The starting design is an antibody Fv aimed at a DUF4019 domain-containing protein from Comamonadaceae, and it has no well-defined seat on that target. Every structure and outcome here is a computed view of the interface, with nothing measured in a lab.

Target: MKPFLPHFLAACTLALAGSCALAQDGSSADELIQAGLGSLKQIDENRAGEIWDTASAFVKTRFPKAEFVANTQRSRQTVGVVARRDWASVTRIRYLDDSTGIPAGLYANVDFATRLTNDKTVFEKVSFRLEPQGWRLTGYVPRENQ

Starting design: VH: QVQLVQSGAEVKKPGSSVKVSCKASGGSISNSAVSWVRQAPGQGLEWMGWIVPSLGTTNYAQKFQGRVIITADESSNTAYMELNSLKSEDTAVYYCAKDKGTAAIFGFKGIHLLFHIWGQGTMVTVSS VL: DIVLTQTPLSLPVSLGDQASISCRSSQSLLHSDGNTYLHWYLQKPGQSPKLLIYKVSNRYSGVPDRFSGSGSGTDFTLKISRVEAEDLGVYFCSQSYKPSTATFGAGTKLELK

The predicted pose of the binder on its target:
Amino acid sequence: MKPFLPHFLAACTLALAGSCALAQDGSSADELIQAGLGSLKQIDENRAGEIWDTASAFVKTRFPKAEFVANTQRSRQTVGVVARRDWASVTRIRYLDDSTGIPAGLYANVDFATRLTNDKTVFEKVSFRLEPQGWRLTGYVPRENQ
Amino acid sequence: QVQLVQSGAEVKKPGSSVKVSCKASGGSISNSAVSWVRQAPGQGLEWMGWIVPSLGTTNYAQKFQGRVIITADESSNTAYMELNSLKSEDTAVYYCAKDKGTAAIFGFKGIHLLFHIWGQGTMVTVSS
Amino acid sequence: DIVLTQTPLSLPVSLGDQASISCRSSQSLLHSDGNTYLHWYLQKPGQSPKLLIYKVSNRYSGVPDRFSGSGSGTDFTLKISRVEAEDLGVYFCSQSYKPSTATFGAGTKLELK
């Protein structure tokens, strides 16, 4: 299926502004930042299984639940104790080719600058694909540098 | 469109090392799987390994494990391949190649490699 | 390692001929995600390889429709319905069944008689 972002936006501008601002396709950076923070909270709390339960079909096909949970926890364990998170960037990617096993669609990356209690900063990337039910997590990557 | 431009031809002695660069223009390599593939004269293609620069993650073909080091510098949009302990059978054209840049989306080593974009190749000749 | 065996290794043709190149895998390339990770590249003389067909039968952008791929499991075929001069070169099949790895066939040289 292909994304329909341009047409959905046009329809919203014909309706009264207030209500349409809440019903978005390819939605605001704030929505993605909140989705990222929500996913990070689940990961912090060892709830990656819940993330998998609502993940995209291609994520479920590609990663058995136990493997996804173990890999996510292993990645999170490299980060340490979080003091605060500040978003650093939101990038949207229209992927039109399914040649690498990644379905076509609208994807997003949210990068966080994560301050640890030992005053170090690491970066956490949370990736999403836009599904009919909203943004669904497709990846979590902590990094020492942005 | 993204282009990959590689460093120039090199002549090396057995036992030495070579480091080949692969600079991208027209797009970032940060979220791509950047591979190195070699071709000895008159021979086929041999995948050596890859890097996802934004993840720092590498994977090497078993044949090259311990001799190849693949690195990247996101700030210069450049990937590197270093091959150590060179032998005459390492004489080949070395290519960098990349996918369309969705690797970081998975956050795990979940990419099925496909080489959409290729560098022009770098001839490395190993002779005494 | 997954071994790909190409036949023939050399394929002499006249322009306008139909050409057929075979690639056989040592194991099935059908992944549990429903995709079959078998691809074709063309390396023209003096050039880098270029992606031709991905996932068995999908033509990459700009590839003429005289190229077609088919097959399943372990057996795959690339066909050229009417060979043109620009089609000459070495054809490689490649597999990426396991994430983060790839192997290539030995190549099939398409050349004039």

H: and L: mark the binder's heavy and light chains, each numbered sequentially. Residues without a prefix belong to the target.

### L:P99R

This CDR-L3 edit is predicted to match the starting design in binding. Where the proline had no definable contacts, the arginine hydrogen-bonds to the backbone of Arg62. It also brings like charges together, which may cancel the benefit. The start remains the working design.

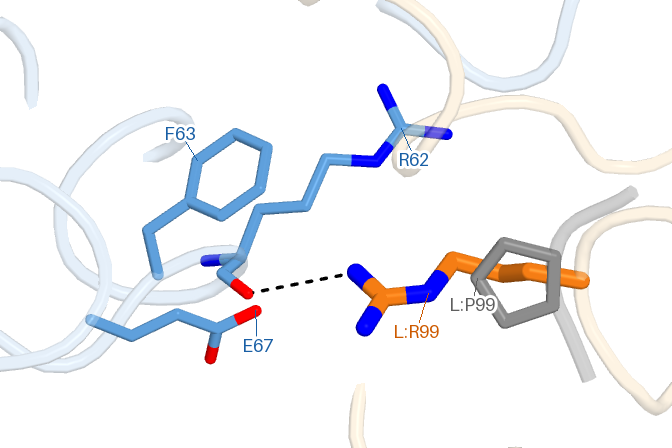
L:P99R near target Arg62, Phe63 and Glu67, with the old side chain gray, the new one orange and the target blue. Only one of the repeated predictions is pictured each time, with dashes for its possible hydrogen bonds; the discussion ignores those that don't recur across predictions.

### L:Y37D

It would seem that this CDR-L1 edit lowers predicted affinity, so it is dropped. An aromatic ring gives way to a small acid, but neither version docks clearly enough for contacts to explain the loss.

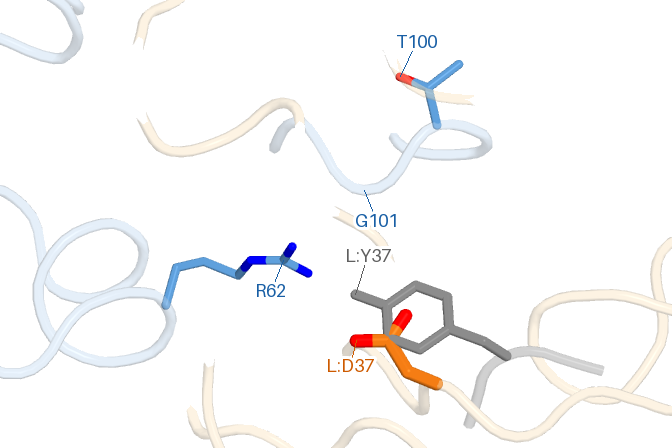
L:Y37D with target Arg62, Thr100 and Gly101.

### H:F108Y

With tyrosine at this CDR-H3 position, the binder is predicted to perform on a par with the working design. The added hydroxyl leaves the placement as uncertain as before, and the phenylalanine stays.

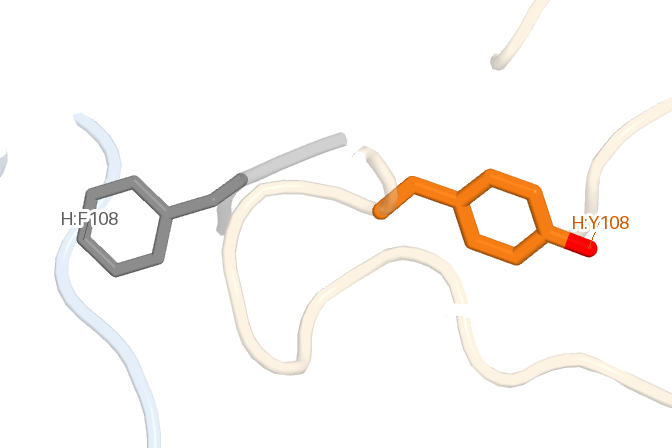
H:F108Y, with the old binder laid onto the new pose and no target residue close enough to draw.

### H:I105H

This edit, also in CDR-H3, leaves the modelled hold about as it was and is not kept. Neither the hydrophobic isoleucine nor the more polar histidine has an identifiable partner.

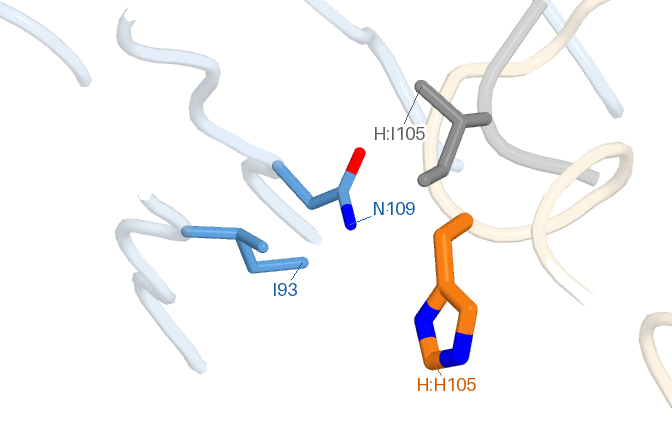
H:I105H near target Ile93 and Asn109, with the old binder laid onto the new pose.

### H:N31P

Carrying this CDR-H1 edit, the binder is predicted to underperform the working design. Proline restricts the backbone and removes hydrogen-bonding groups, though without a settled pose the cause is unclear. The asparagine stays.

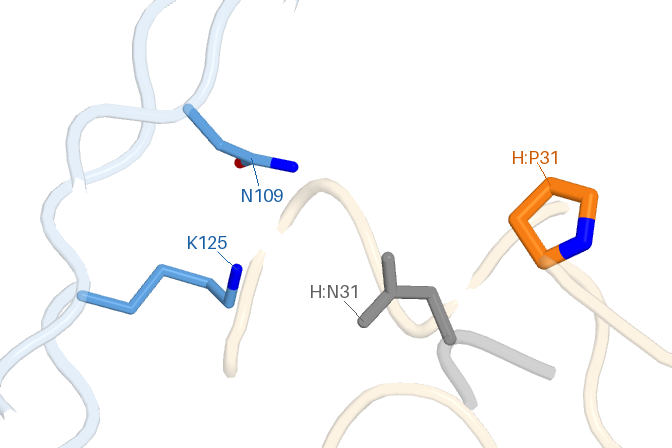
H:N31P with target Asn109 and Lys125.

### H:K100Q

Predicted affinity rises with this CDR-H3 edit, which enters the working design. The binder now takes up a recognizable position, with the glutamine just grazing Tyr95. So light a touch hardly explains the gain; removing the positive charge may help the loop settle.

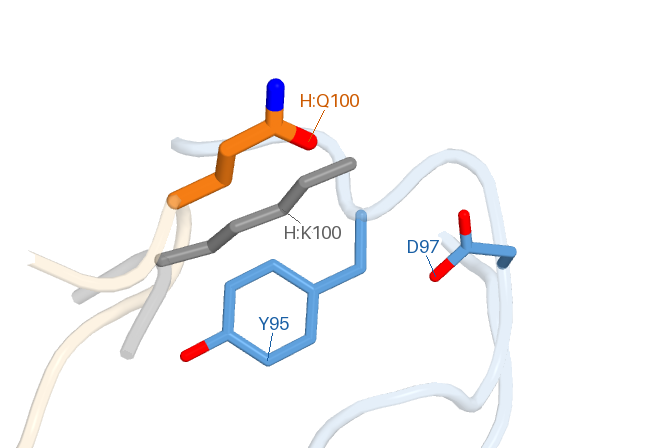
H:K100Q beside target Tyr95 and Asp97.

### H:N31D/T102I/F106G

This triple variant is predicted to perform far better than the working design, and all three edits carry forward.

In CDR-H1, H:Asn31 only brushed Thr91, Asn109 and Lys125. The aspartate hydrogen-bonds to Asn109 and forms a salt bridge with Lys125, although the like-charged Asp111 is close.

In CDR-H3, H:Thr102 lay against Tyr95 and bonded to it through its backbone, whereas the isoleucine's backbone bonds to Asn109. H:Phe106 rested on Phe58, Phe63, target Ile102 and Thr138. The glycine instead pairs backbone to backbone with Thr138 and Tyr140, along a target strand.

Elsewhere, H:Ser54 gains a hydrogen bond to Lys125, H:Gln100 to Ser99, and the H:Ala103 backbone to Tyr95. H:Ile105 leaves Tyr95 and Tyr107, and H:Gly110 releases Arg62. The loop appears to have reseated, and no single edit can take the credit.

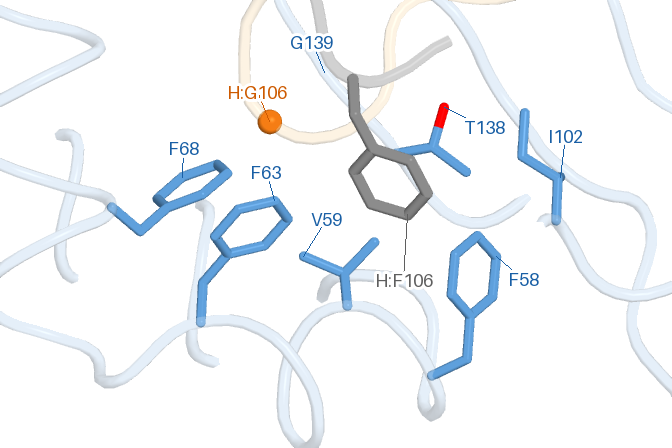
H:F106G among target Phe58, Phe63, Ile102, Thr138 and Gly139.

### L:Y37D on the new background

This time the edit leaves the predicted hold far looser, and it is discarded. The tyrosine skims Thr100 and Gly101, while the aspartate variant loses its defined pose. That faint contact is an incomplete explanation, but an acid may be unwelcome beside a loop carrying Asp97 and Asp98.

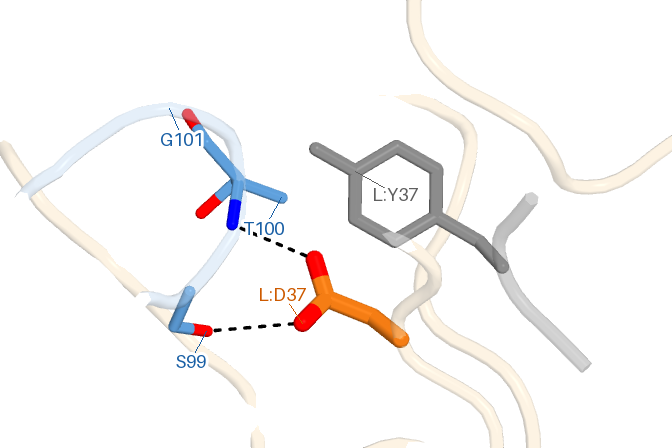
L:Y37D facing target Ser99, Thr100 and Gly101.

### H:H112R

With this CDR-H3 edit, the binder is predicted to outperform the working design, and the arginine is kept. The histidine hardly reached Thr100, but the longer side chain lies against it, and L:Lys55 now nestles against Ser99. Since arginine makes no salt bridge here, closer packing is the likelier explanation.

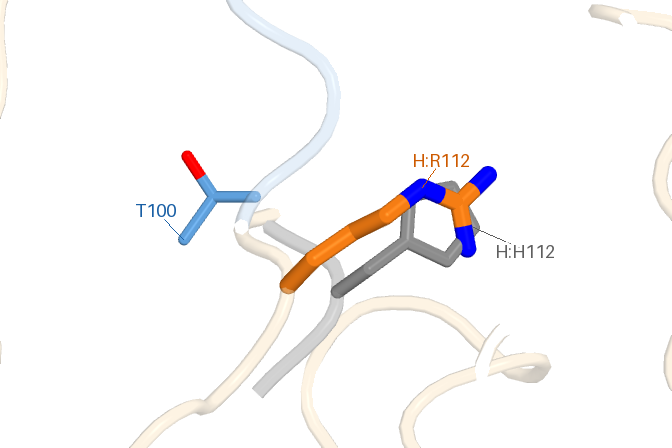
H:H112R next to target Thr100.

### H:S54T

Predicted affinity falls sharply with this CDR-H2 edit, so serine stays. Its hydroxyl bonds to Lys125 and its backbone to Arg143, but the threonine variant cannot be placed reliably. Threonine keeps the hydroxyl, which suggests that the extra methyl crowds the site or disturbs the turn.

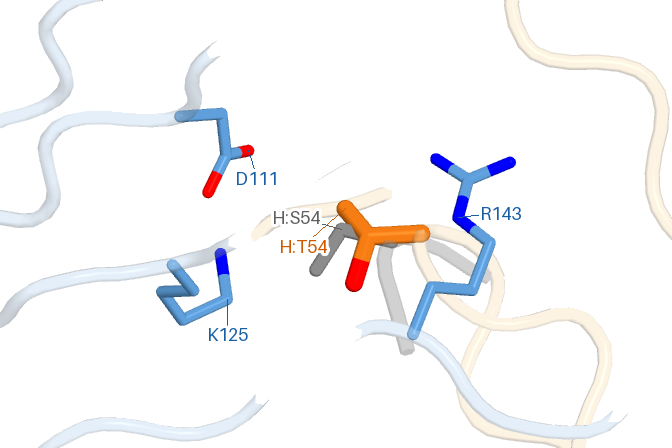
H:S54T near target Asp111, Lys125 and Arg143, with the variant laid onto the earlier pose.

### H:S54K/G101S/F108W

This combination is predicted to perform far worse than the working design and is set aside. Before, H:Ser54 engaged Lys125 and Arg143, the H:Gly101 backbone bonded to Tyr95, and H:Phe108 leaned on Val141. Now no clear pose remains. Every edit adds bulk, and the lysine would face positive residues, but the blame cannot be divided.

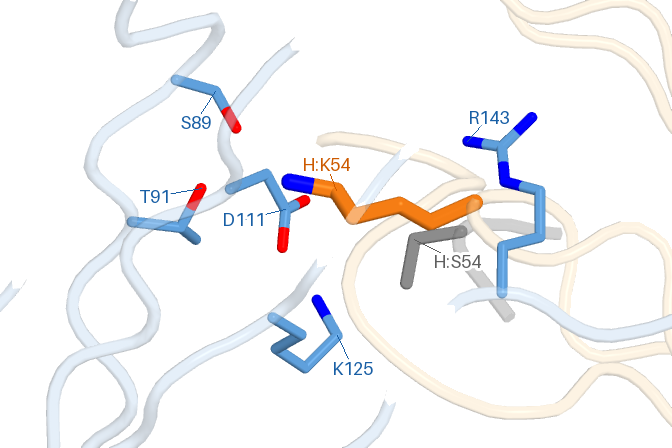
H:S54K near target Asp111, Lys125 and Arg143, with the variant laid onto the earlier pose.

### H:D31N/I102E/A104P

These edits leave the modelled hold far looser and are dropped. The binding mode dissolves, taking with it H:Asp31's salt bridge and the H:Ile102 backbone bond to Asn109. Also gone are H:Ala104's backbone bonds to Ser127, Thr138 and Gly139, and its packing on Gly139 and Val141. Asparagine lacks the charge, glutamate adds one, and proline has no backbone NH to donate, so any of them could contribute.

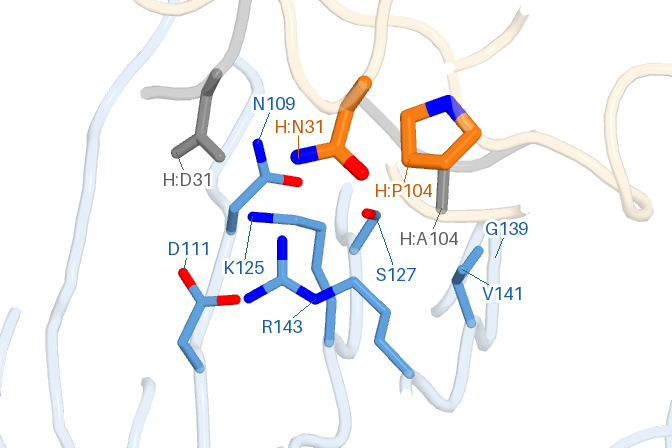
H:A104P and H:D31N with target Asn109, Lys125, Ser127, Gly139 and Val141.

### H:A104G

Carrying glycine here, the binder is predicted to underperform the working design by a wide margin, so alanine stays. The backbone still bonds to Ser127 and Thr138 and picks up Asn109. However, the bond to Gly139 and the packing on Gly139 and Val141 vanish, and H:Gly106 lets go of Tyr140. The methyl probably both fills a small space and steadies the loop.

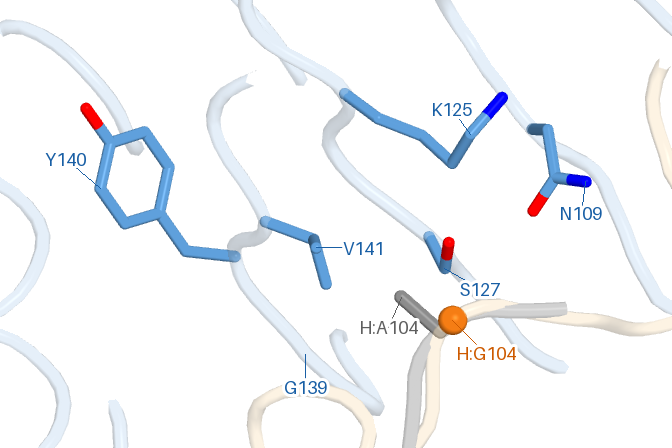
H:A104G with target Asn109, Ser127, Gly139 and Val141.

### H:L55K

This CDR-H2 edit leaves predicted affinity much lower and is not kept. Leucine sits against Lys125 and Val141 and pairs its backbone with that of Glu144, while lysine merely brushes Arg143 and Glu144. H:Ser54 loses Lys125, H:Gly106 loses Tyr140, and H:Phe108 loses Val141. A positive charge likely fits poorly on this nonpolar spot with basic neighbors.

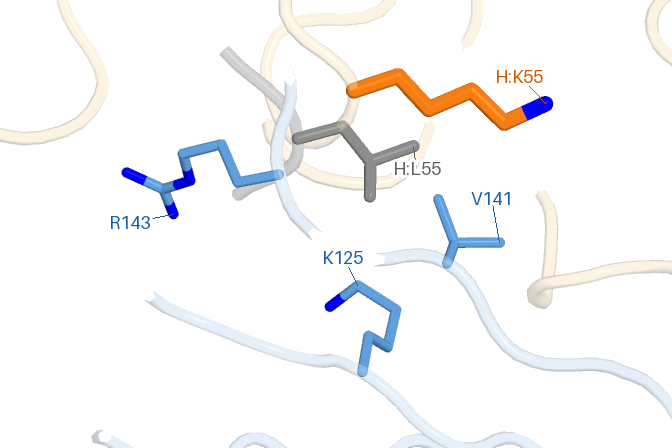
H:L55K among target Lys125, Val141 and Arg143.

### H:D31S

The serine form is predicted to perform far worse than the working design, so aspartate stays. Serine still hydrogen-bonds to Asn109, but gives up the packing there, the Thr91 bond and the Lys125 salt bridge. H:Leu55's bond to Glu144 and L:Lys55's contact with Ser99 also go. The carboxylate seems worth having despite nearby Asp111.

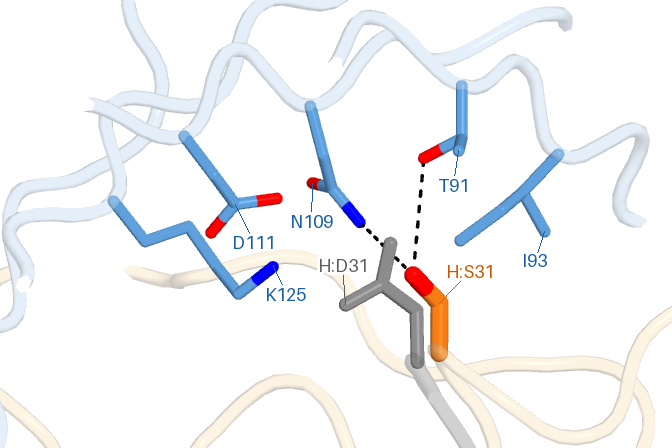
H:D31S with target Thr91, Asn109, Asp111 and Lys125.

### H:G106T

This edit leaves the predicted hold about as it was, and the working design keeps glycine. Threonine preserves the backbone pairing with Thr138, reaches the Tyr140 backbone through its hydroxyl instead, and touches Phe68. The H:Gly56 backbone gains a bond to Asn145, H:Ala104 meets Lys125 and H:Ile105 meets Thr138, while H:Phe108 leaves Val141. The changes apparently balance out.

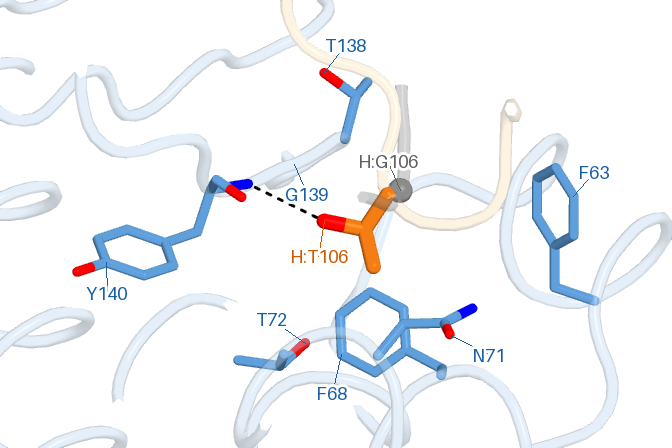
H:G106T near target Phe63, Phe68, Thr138 and Tyr140.

### The resulting design

The best design overall carries H:N31D/K100Q/T102I/F106G/H112R. It has a well-defined modelled interface and is predicted to bind far better than the start.

Final design: VH: QVQLVQSGAEVKKPGSSVKVSCKASGGSISDSAVSWVRQAPGQGLEWMGWIVPSLGTTNYAQKFQGRVIITADESSNTAYMELNSLKSEDTAVYYCAKDQGIAAIGGFKGIRLLFHIWGQGTMVTVSS VL: DIVLTQTPLSLPVSLGDQASISCRSSQSLLHSDGNTYLHWYLQKPGQSPKLLIYKVSNRYSGVPDRFSGSGSGTDFTLKISRVEAEDLGVYFCSQSYKPSTATFGAGTKLELK

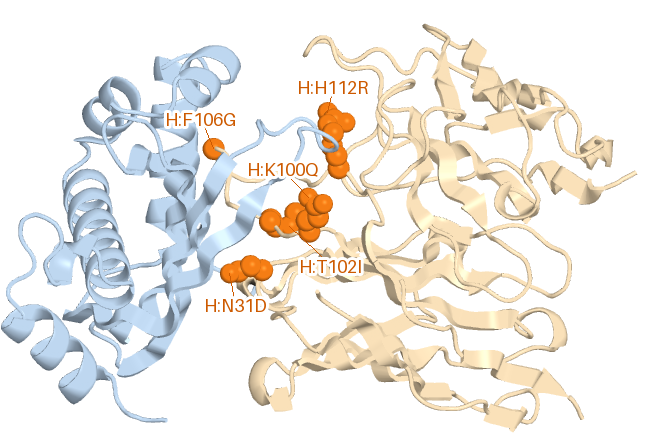
The whole final complex, with the target pale blue, the binder pale orange and side chains that differ from the start as orange spheres.

### What this target wants

The predictions favor a CDR-H3 that grips the target's strands through its backbone, from Tyr95 and Asn109 across to Thr138, Gly139 and Tyr140. That goes with alanine at H:104, glycine or threonine at H:106, and glutamine over lysine at H:100. Hydrophobic side chains fill in, with H:Ile105 on Phe58, Phe63 and target Ile102, and H:Phe108 on Val141, though neither is tested alone in this pose.

Around Lys125, they favor an acid at H:31, a small hydroxyl at H:54 and a nonpolar leucine at H:55. Framework H:Glu74 adds a salt bridge to Arg143.

Along the loop from Asp97 to Gly101, they favor arginine's reach at H:112 and tyrosine at L:37. H:Leu114, H:His116 and L:Tyr54 meet Ser99, and L:Lys55 forms a salt bridge with Asp98.

The predictions argue against extra bulk at H:54, lysine at H:55, losing the H:31 carboxylate or the H:104 methyl, and aspartate at L:37.